The target is a DUF5618 domain-containing protein from Candidatus Nephrothrix sp. EaCA.

Target sequence: MYAVSSCVYFQLLADLQKLFPVNTQEIADQYKKALRRMNNAKEILSAKAGKEGKYYHYEDVKYVKKACRVAYKAVLIAINAYLEMKGKTVNGKPDLVNLNDYRRALNDDTEMFNDYNNARSTLYCAGGNGNLNSLTIASGMESGDAIINAIRPAD

Starting binder sequence: SLSDSTKFTLKTIAAIIVILLQRKIRRLYRAIADLDDDAEEAAFDAADGGFGGDGSDEARAARRAREERKKELEEQIKELEEIITEIDNAVANL

Predicted complex (target, then binder):
């Protein structure tokens, strides 16, 4: 059995992470970056993806994929900053962190858990693979906006 | 032989150091993500018919500079991860 003393140390590390001061300027910078990326994604959809009136789909799959990929990067920026604010950082390169690590970190935060799962399903999995349904993508953008707003600085 | 109080103090100091190192690693990963975003934008612009893309001397120099900078950041991350491992091992021997 690896060492009961190691369990004490890793529990201490986890407890101290929750108490360790959050760098509010870094979080504010991540908020601005995530918001800019999300706005760029929405601009790509409105200006380049092509959408005919009452039809609930976009026309240009290249720009839908691009927009949804950019939007999902904004979600990753925001969710990582959110977890840092909560003292629940996920180790490793952010875009290689698997789905289960994010879900585990969010399992006690039902609203953020649901928003993350929806954003991943609609932006990464659907739009990022060429699903052109504008209602599906709008749902993902709304979830992404909610995640980004959760790290908005109090000013 | 070290007292239990001294061991706890050393573990606490080690934990603080590891947290600070992990924060630095996260900042390095953010810098890498910015370089990857720049590379993706350049690749998208080249594929979208922007001549002067991957084939120009300026585009090739920019790609090499980003790749070299990314390698430097990855080496720094590896060094910091090794330090964290050494600290964790030292704590395990307390």
């Amino acid at each position: 059995m690896y060492a009961v003393s190691s369990c004490v140390y890793f529990q201490l590390l986890a407890d101290l992470q929750k108490l360790f001061p959050v760098n509010t300027q870094e979080i504010a910078d991540q908020y601005k970056k995530a918001l800019r990326r999300m706005n760029n994604a929405k601009e790509i959809l409105s200006a380049k993806a092509g959408k005919e009136g009452k039809y609930y789909h976009y026309e240009d799959v290249k720009y839908v994929k691009k927009a949804c990929r950019v939007a999902y990067k904004a979600v990753l920026i925001a969710i990582n900053a959110y977890l840092e604010m909560k003292g629940k950082t996920v180790n490793g390169k952010p875009d290689l962190v698997n789905l289960n690590d994010y879900r585990r970190a969010l399992n006690d935060d039902t609203e953020m858990f649901n928003d993350y799962n929806n954003a991943r399903s609609t932006l990464y999995c659907a739009g990022g693979n060429g699903n052109l349904n504008s209602l599906t993508i709008a749902s993902g953008m709304e979830s992404g906006d909610a995640i980004i707003n959760a790290i908005r600085p109090a000013d | 032989s070290l007292s239990d109080s001294t061991k706890f103090t050393l573990k606490t100091i080690a934990a603080i150091i590891v947290i600070l190192l992990q924060r630095k690693i996260r900042r390095l990963y953010r810098a890498i993500a910015d370089l990857d975003d720049d590379a993706e934008e350049a690749a998208f612009d080249a594929a979208d018919g922007g001549f002067g893309g991957d084939g120009s001397d300026e585009a090739r120099a920019a790609r090499r500079a980003r790749e070299e900078r990314k390698k430097e950041l990855e080496e720094q991350i590896k060094e910091l991860e090794e330090i964290i491992t050494e600290i964790d091992n030292a704590v395990a021997n307390l």

All structures and binding effects here are computed and would need experimental confirmation.

## Design 1

Should I worry that R26K, E40D, I87F and D88K might wreck binding? Binding is indeed predicted to worsen, so the starting binder remains the parent, the best design so far. Lys26 loses arginine's salt bridge to target Glu84 and hydrogen bond to Thr89, while Lys88 drops the hydrogen bond to target Tyr9. Either loss could matter. Asp40 still pairs with target Lys73.

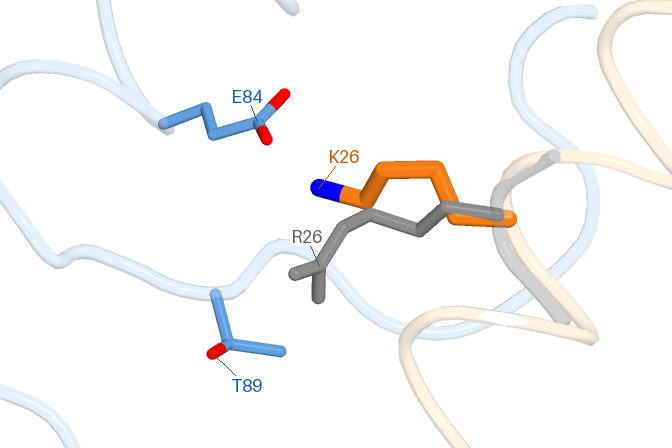
R26K beside target Glu84 and Thr89, with the old side chain gray, the new one orange and target residues blue. Each close-up shows one of several predicted models, with close polar atoms joined by dashes; the text counts only contacts that most of the models share.

## Design 2

Is binding better after T12V, V18W, I19W and R30N, or not? No, it is predicted to be far worse, and the parent stays. No reliable complex emerges. In the parent, Val18 rests against target Leu13, and Ile19 against Leu16, Gln17 and Phe20. Two tryptophans may overcrowd this patch, though Asn30 also removes a charge that paired with target Glu26 and Glu84.

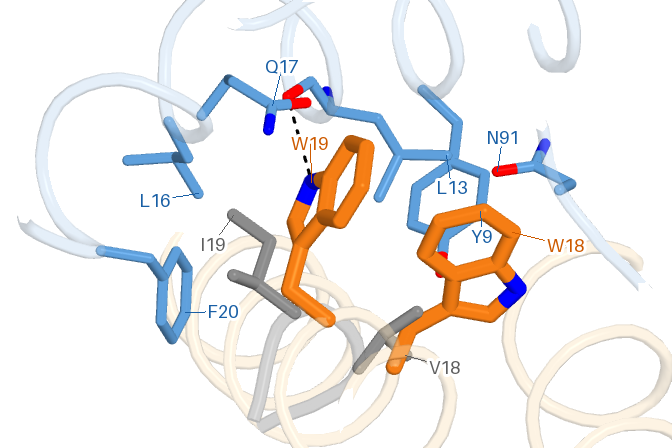
I19W and V18W near target Leu13, Leu16, Gln17 and Phe20.

## Design 3

How would A15I and R30L change the binder's engagement with the target? They weaken predicted engagement and are dropped. The binder's placement is uncertain, so only the old contacts offer clues. Leucine cannot replace Arg30's salt bridges, and branched isoleucine may fit poorly where Ala15 meets target Leu13.

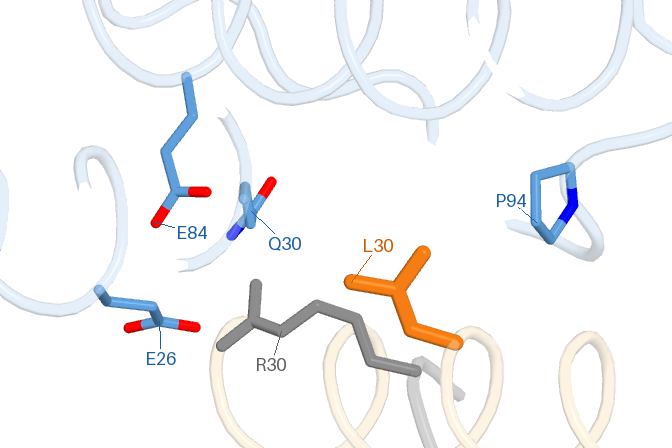
R30L near target Glu26, Gln30 and Glu84.

## Design 4

Do R27A and A92M do anything to binding at all? Not really: the prediction is about level, and the parent stays. Ala27 gives up a salt bridge to target Glu26, while Met92 reaches target Tyr2. The effects may cancel, or both may be small.

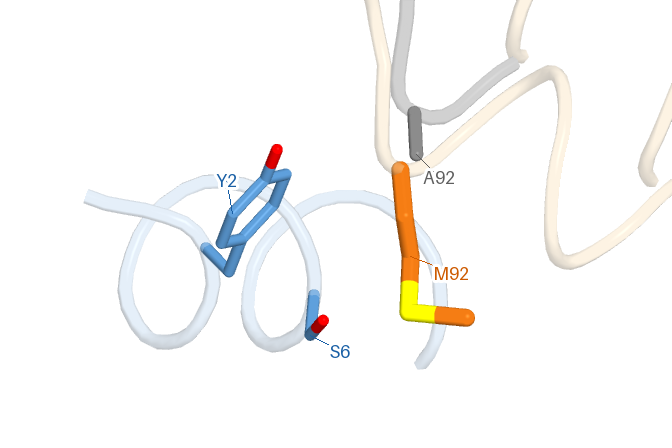
A92M beside target Tyr2 and Ser6.

## Design 5

Is there reason to fear R23Q, Y29H, D34A and D36E? Yes, binding is expected to suffer, so they are set aside. Gln23 loses arginine's packing on target Phe20 and hydrogen bond to the Pro21 backbone. His29 no longer reaches target Pro94, and Ala34 forfeits salt bridges to target Lys33 and Arg37. Glu36 keeps aspartate's contacts, making it the least likely cause.

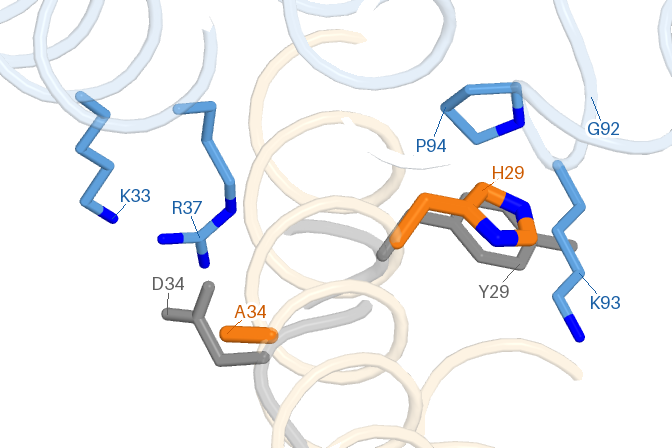
Y29H and D34A near target Lys33, Arg37, Lys93 and Pro94.

## Design 6

Do Y29E, E68R, L73E and Q76S improve binding, or not? They don't; the modelled binding is worse, and the parent stands. Tyr29's ring lies on the target's Gly92–Pro94 loop, but glutamate makes no lasting contact there. The other three positions stay off the target, so the missing ring is a plausible cause, although effects on the binder's fold are possible.

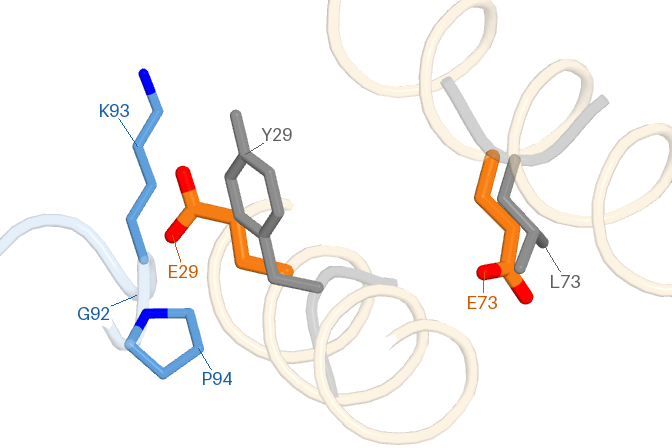
Y29E and L73E, shown with target Gly92, Lys93 and Pro94.

## Design 7

What would A14E, R23Q, D37L and F44A do to engagement? They are predicted to weaken it greatly, and none is kept. There is no dependable complex to inspect. The substitutions remove Arg23, Asp37's pairing with target Arg37 and Lys73, and the Phe44 ring that covers target Lys62, Tyr63 and Lys66. Together, those losses may be too much.

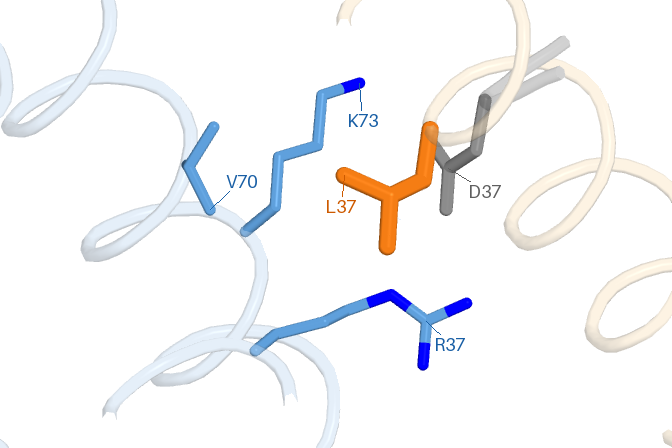
D37L near target Arg37, Val70 and Lys73.

## Design 8

Do R30Y and D37E affect binding at all? Yes, they weaken it in the prediction, so the parent stays. Tyr30 packs against target Gln30 and Pro94 but cannot form arginine's salt bridges. Glu37 holds target Arg37 and lets go of Lys73. The new packing apparently fails to repay the lost charge pairs.

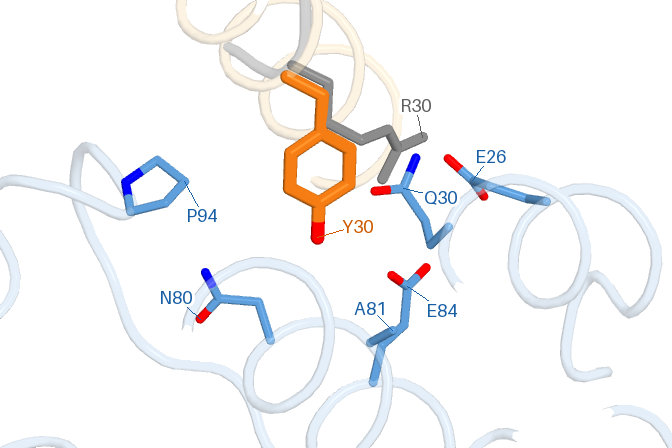
R30Y among target Glu26, Gln30, Glu84 and Pro94.

## Design 9

Should I be concerned about A15L? Yes, predicted binding declines, and alanine stays. Leucine reaches target Tyr9, Leu12 and Leu16, but both it and the binder's Val18 are now off Leu13, and polar contacts farther along the helix disappear. Extra bulk here probably shifts the helix, even though the surface is hydrophobic.

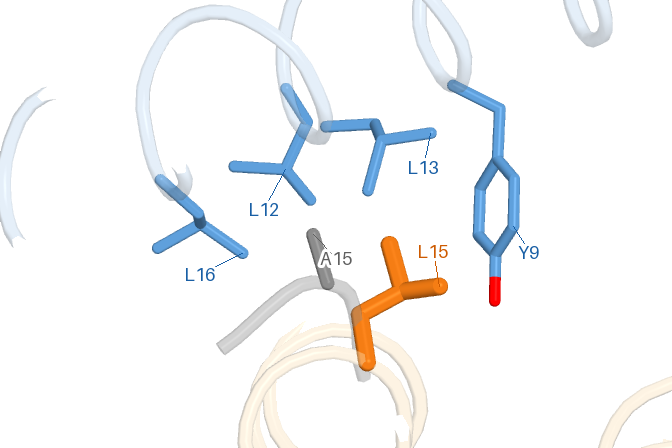
A15L among target Tyr9, Leu12, Leu13 and Leu16.

## Design 10

Is binding any better with I19V and F44Y? No, it is computed to be worse, and both are discarded. The shorter Val19 trades target Leu16 for Leu13. Tyr44 leaves phenylalanine's site on target Lys62, Tyr63 and Lys66, perhaps because its hydroxyl fits badly. Either substitution could be responsible.

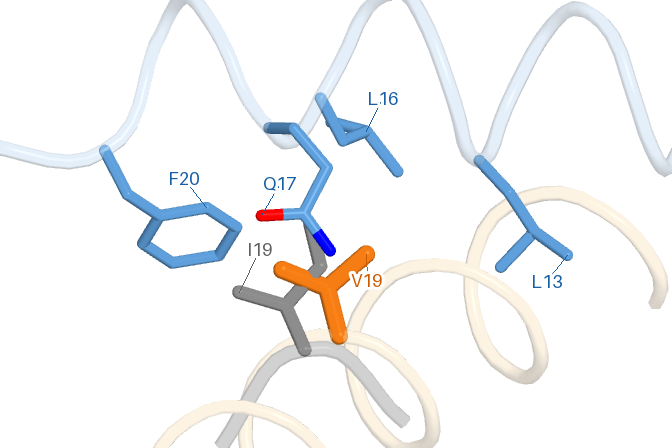
I19V beside target Leu13, Leu16, Gln17 and Phe20.

## Design 11

How would K11L alter engagement? It strengthens predicted engagement, and this design becomes the parent. Lysine only grazes the target, whereas leucine settles against its Ser5 and Val8. The binder's Phe8 and Ala15 also gain hydrophobic contacts. Removing a charge beside this nonpolar patch probably helps the helix seat, despite two salt bridges lost elsewhere.

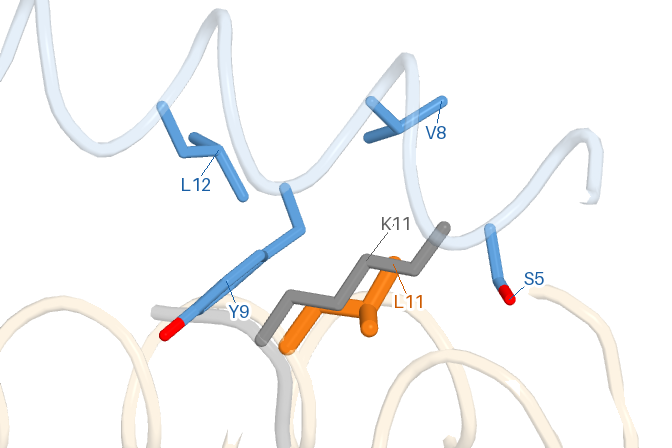
K11L beside target Ser5, Val8, Tyr9 and Leu12.

## Design 12

Do E40W and V91L make any difference? Yes, the modelled binding weakens, and neither is kept. Trp40 exchanges a salt bridge with target Lys73 for packing on Lys66 and Arg69. Leu91 still meets target Tyr9 but loses the backbone hydrogen bond to Ser5. Neither larger side chain appears to make up for the polar contact lost.

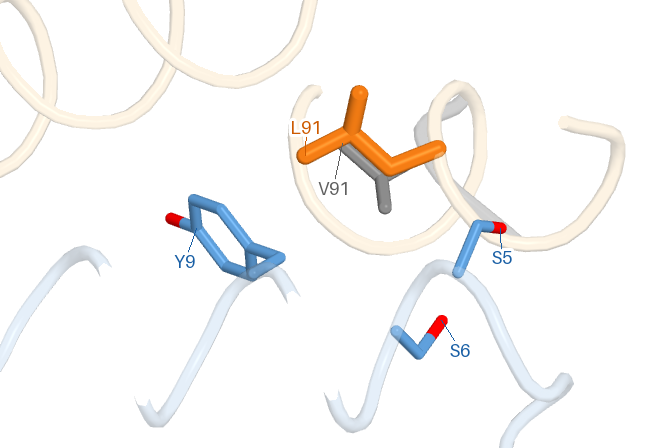
V91L near target Ser5, Ser6 and Tyr9.

## Design 13

Should I worry that Y29W and D88E might spoil binding? No, they are predicted to enhance it, giving a new parent. Trp29 spans target Gly92, Lys93 and Pro94, where the parent's tyrosine covers only the last two. Glu88 keeps the hydrogen bond to target Tyr9 and extends to Phe10. Both add reach while preserving existing contacts, so either could explain the gain.

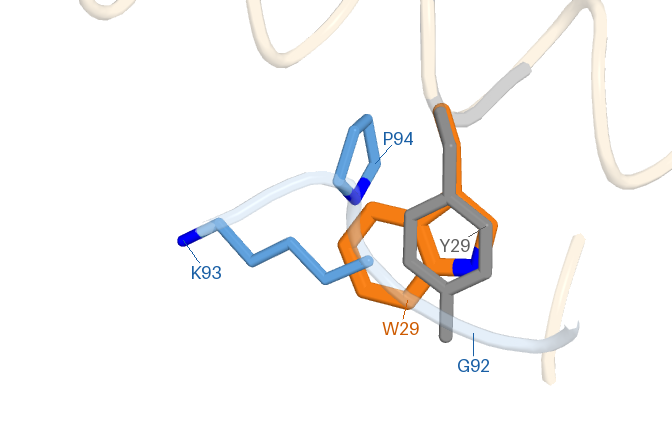
Y29W against target Gly92, Lys93 and Pro94.

## Design 14

Is binding better after L11K and L94I, or not? It is predicted to be worse, so the parent stays. The restored Lys11 hydrogen-bonds to target Ser5 but loses the packing on Val8. Position 94 hardly meets the target with either residue, which again points to the value of Leu11.

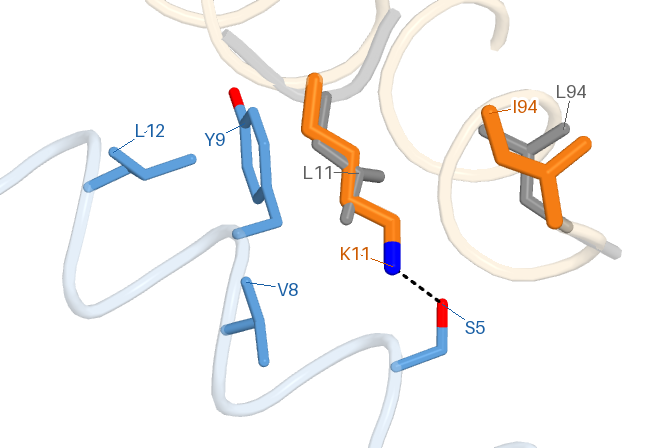
L11K and L94I near target Ser5, Val8, Tyr9 and Leu12.

## Design 15

How would F8L, L20V, D36E and D37F change engagement? They are expected to strengthen it, and all four enter the parent. Phe37 gives up two salt bridges but lies against target Val70, Arg37 and Lys73, whose long hydrocarbon stems can suit a ring. Val20 keeps target Phe20, Glu36 keeps target Lys93, and Leu8 loses most of its packing. Phe37 is a plausible contributor, but its effect is not isolated.

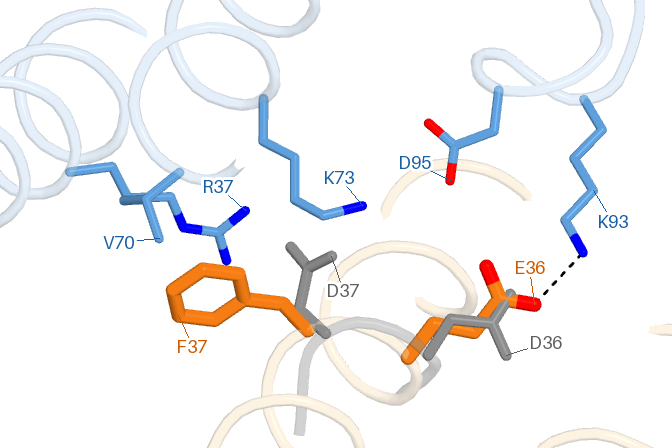
D37F and D36E near target Arg37, Val70, Lys73 and Lys93.

## Design 16

Do I19R, R26W, D34Q and E40S matter to binding? Yes, they weaken it sharply in the prediction and are rejected. Arg19 brings charge into the hydrophobic patch and loses target Leu16 and Phe20. Trp26 packs broadly but abandons the salt bridge to target Glu84 and hydrogen bonds to Thr89 and Asn91. Gln34 and Ser40 lose their salt bridges too, so the damage may be shared.

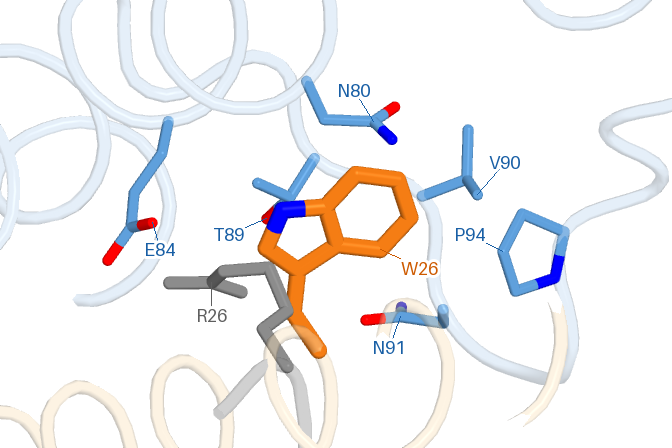
R26W among target Glu84, Thr89, Asn91 and Pro94.

## Design 17

Could L73A harm binding? It seems to leave predicted binding about the same, and the parent is retained. Neither leucine nor alanine at this position on the binder's second helix makes lasting contact with the target.

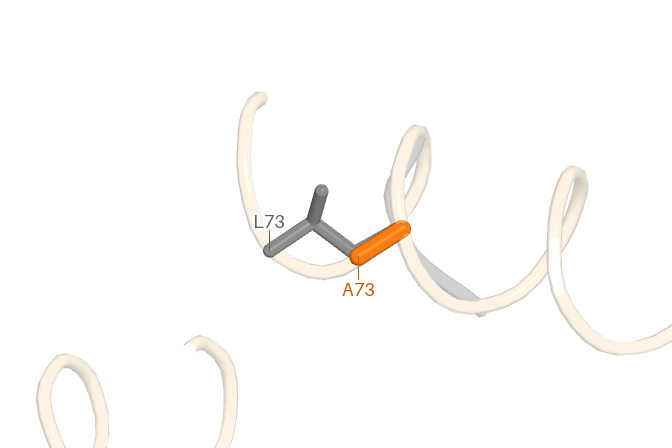
L73A, with no target residue close enough to draw.

## What the predictions favor

The best overall is Design 15, carrying F8L, K11L, L20V, Y29W, D36E, D37F and D88E. Its interface is confidently modelled, and its predicted binding is far better than the starting binder's.

Final binder sequence: SLSDSTKLTLLTIAAIIVIVLQRKIRRLWRAIADLEFDAEEAAFDAADGGFGGDGSDEARAARRAREERKKELEEQIKELEEIITEIENAVANL

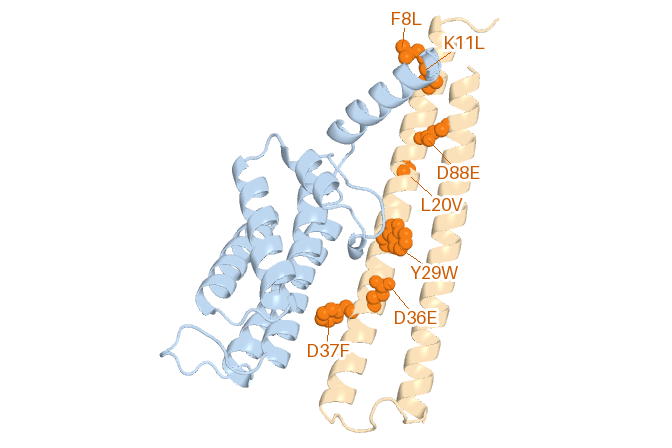
The final complex, with the target pale blue, the binder pale orange and side chains that differ from the start as orange spheres.

The predictions favor closely fitting nonpolar side chains along the target's Val8–Phe20 stretch: binder Leu11, a small Ala15, Val18, Ile19 and Val20. Positions 11 and 15 have the clearest evidence, since each was changed alone. From the second helix, Glu88 and Val91 hold target Tyr9.

Farther along, the favored design places aromatic rings at binder positions 29, 37 and 44, against the target's Gly92–Pro94 loop, Val70 and Tyr63 respectively. Binder Arg23 meets target Phe20 and Pro21, while Arg26 and Arg30 pair with target Glu84 and Glu26. Acidic binder residues at 34, 36, 40, 41 and 48 complement the target's lysines and Arg37.

The predictions argue against bulk at binder position 15 and lysine at 11. More tentatively, they disfavor tryptophan or charge at 19, a smaller residue at 29, and replacing Arg26, Arg30, Asp34, Glu40 or Phe44. Added packing helps in some places but does not by itself signal better predicted binding.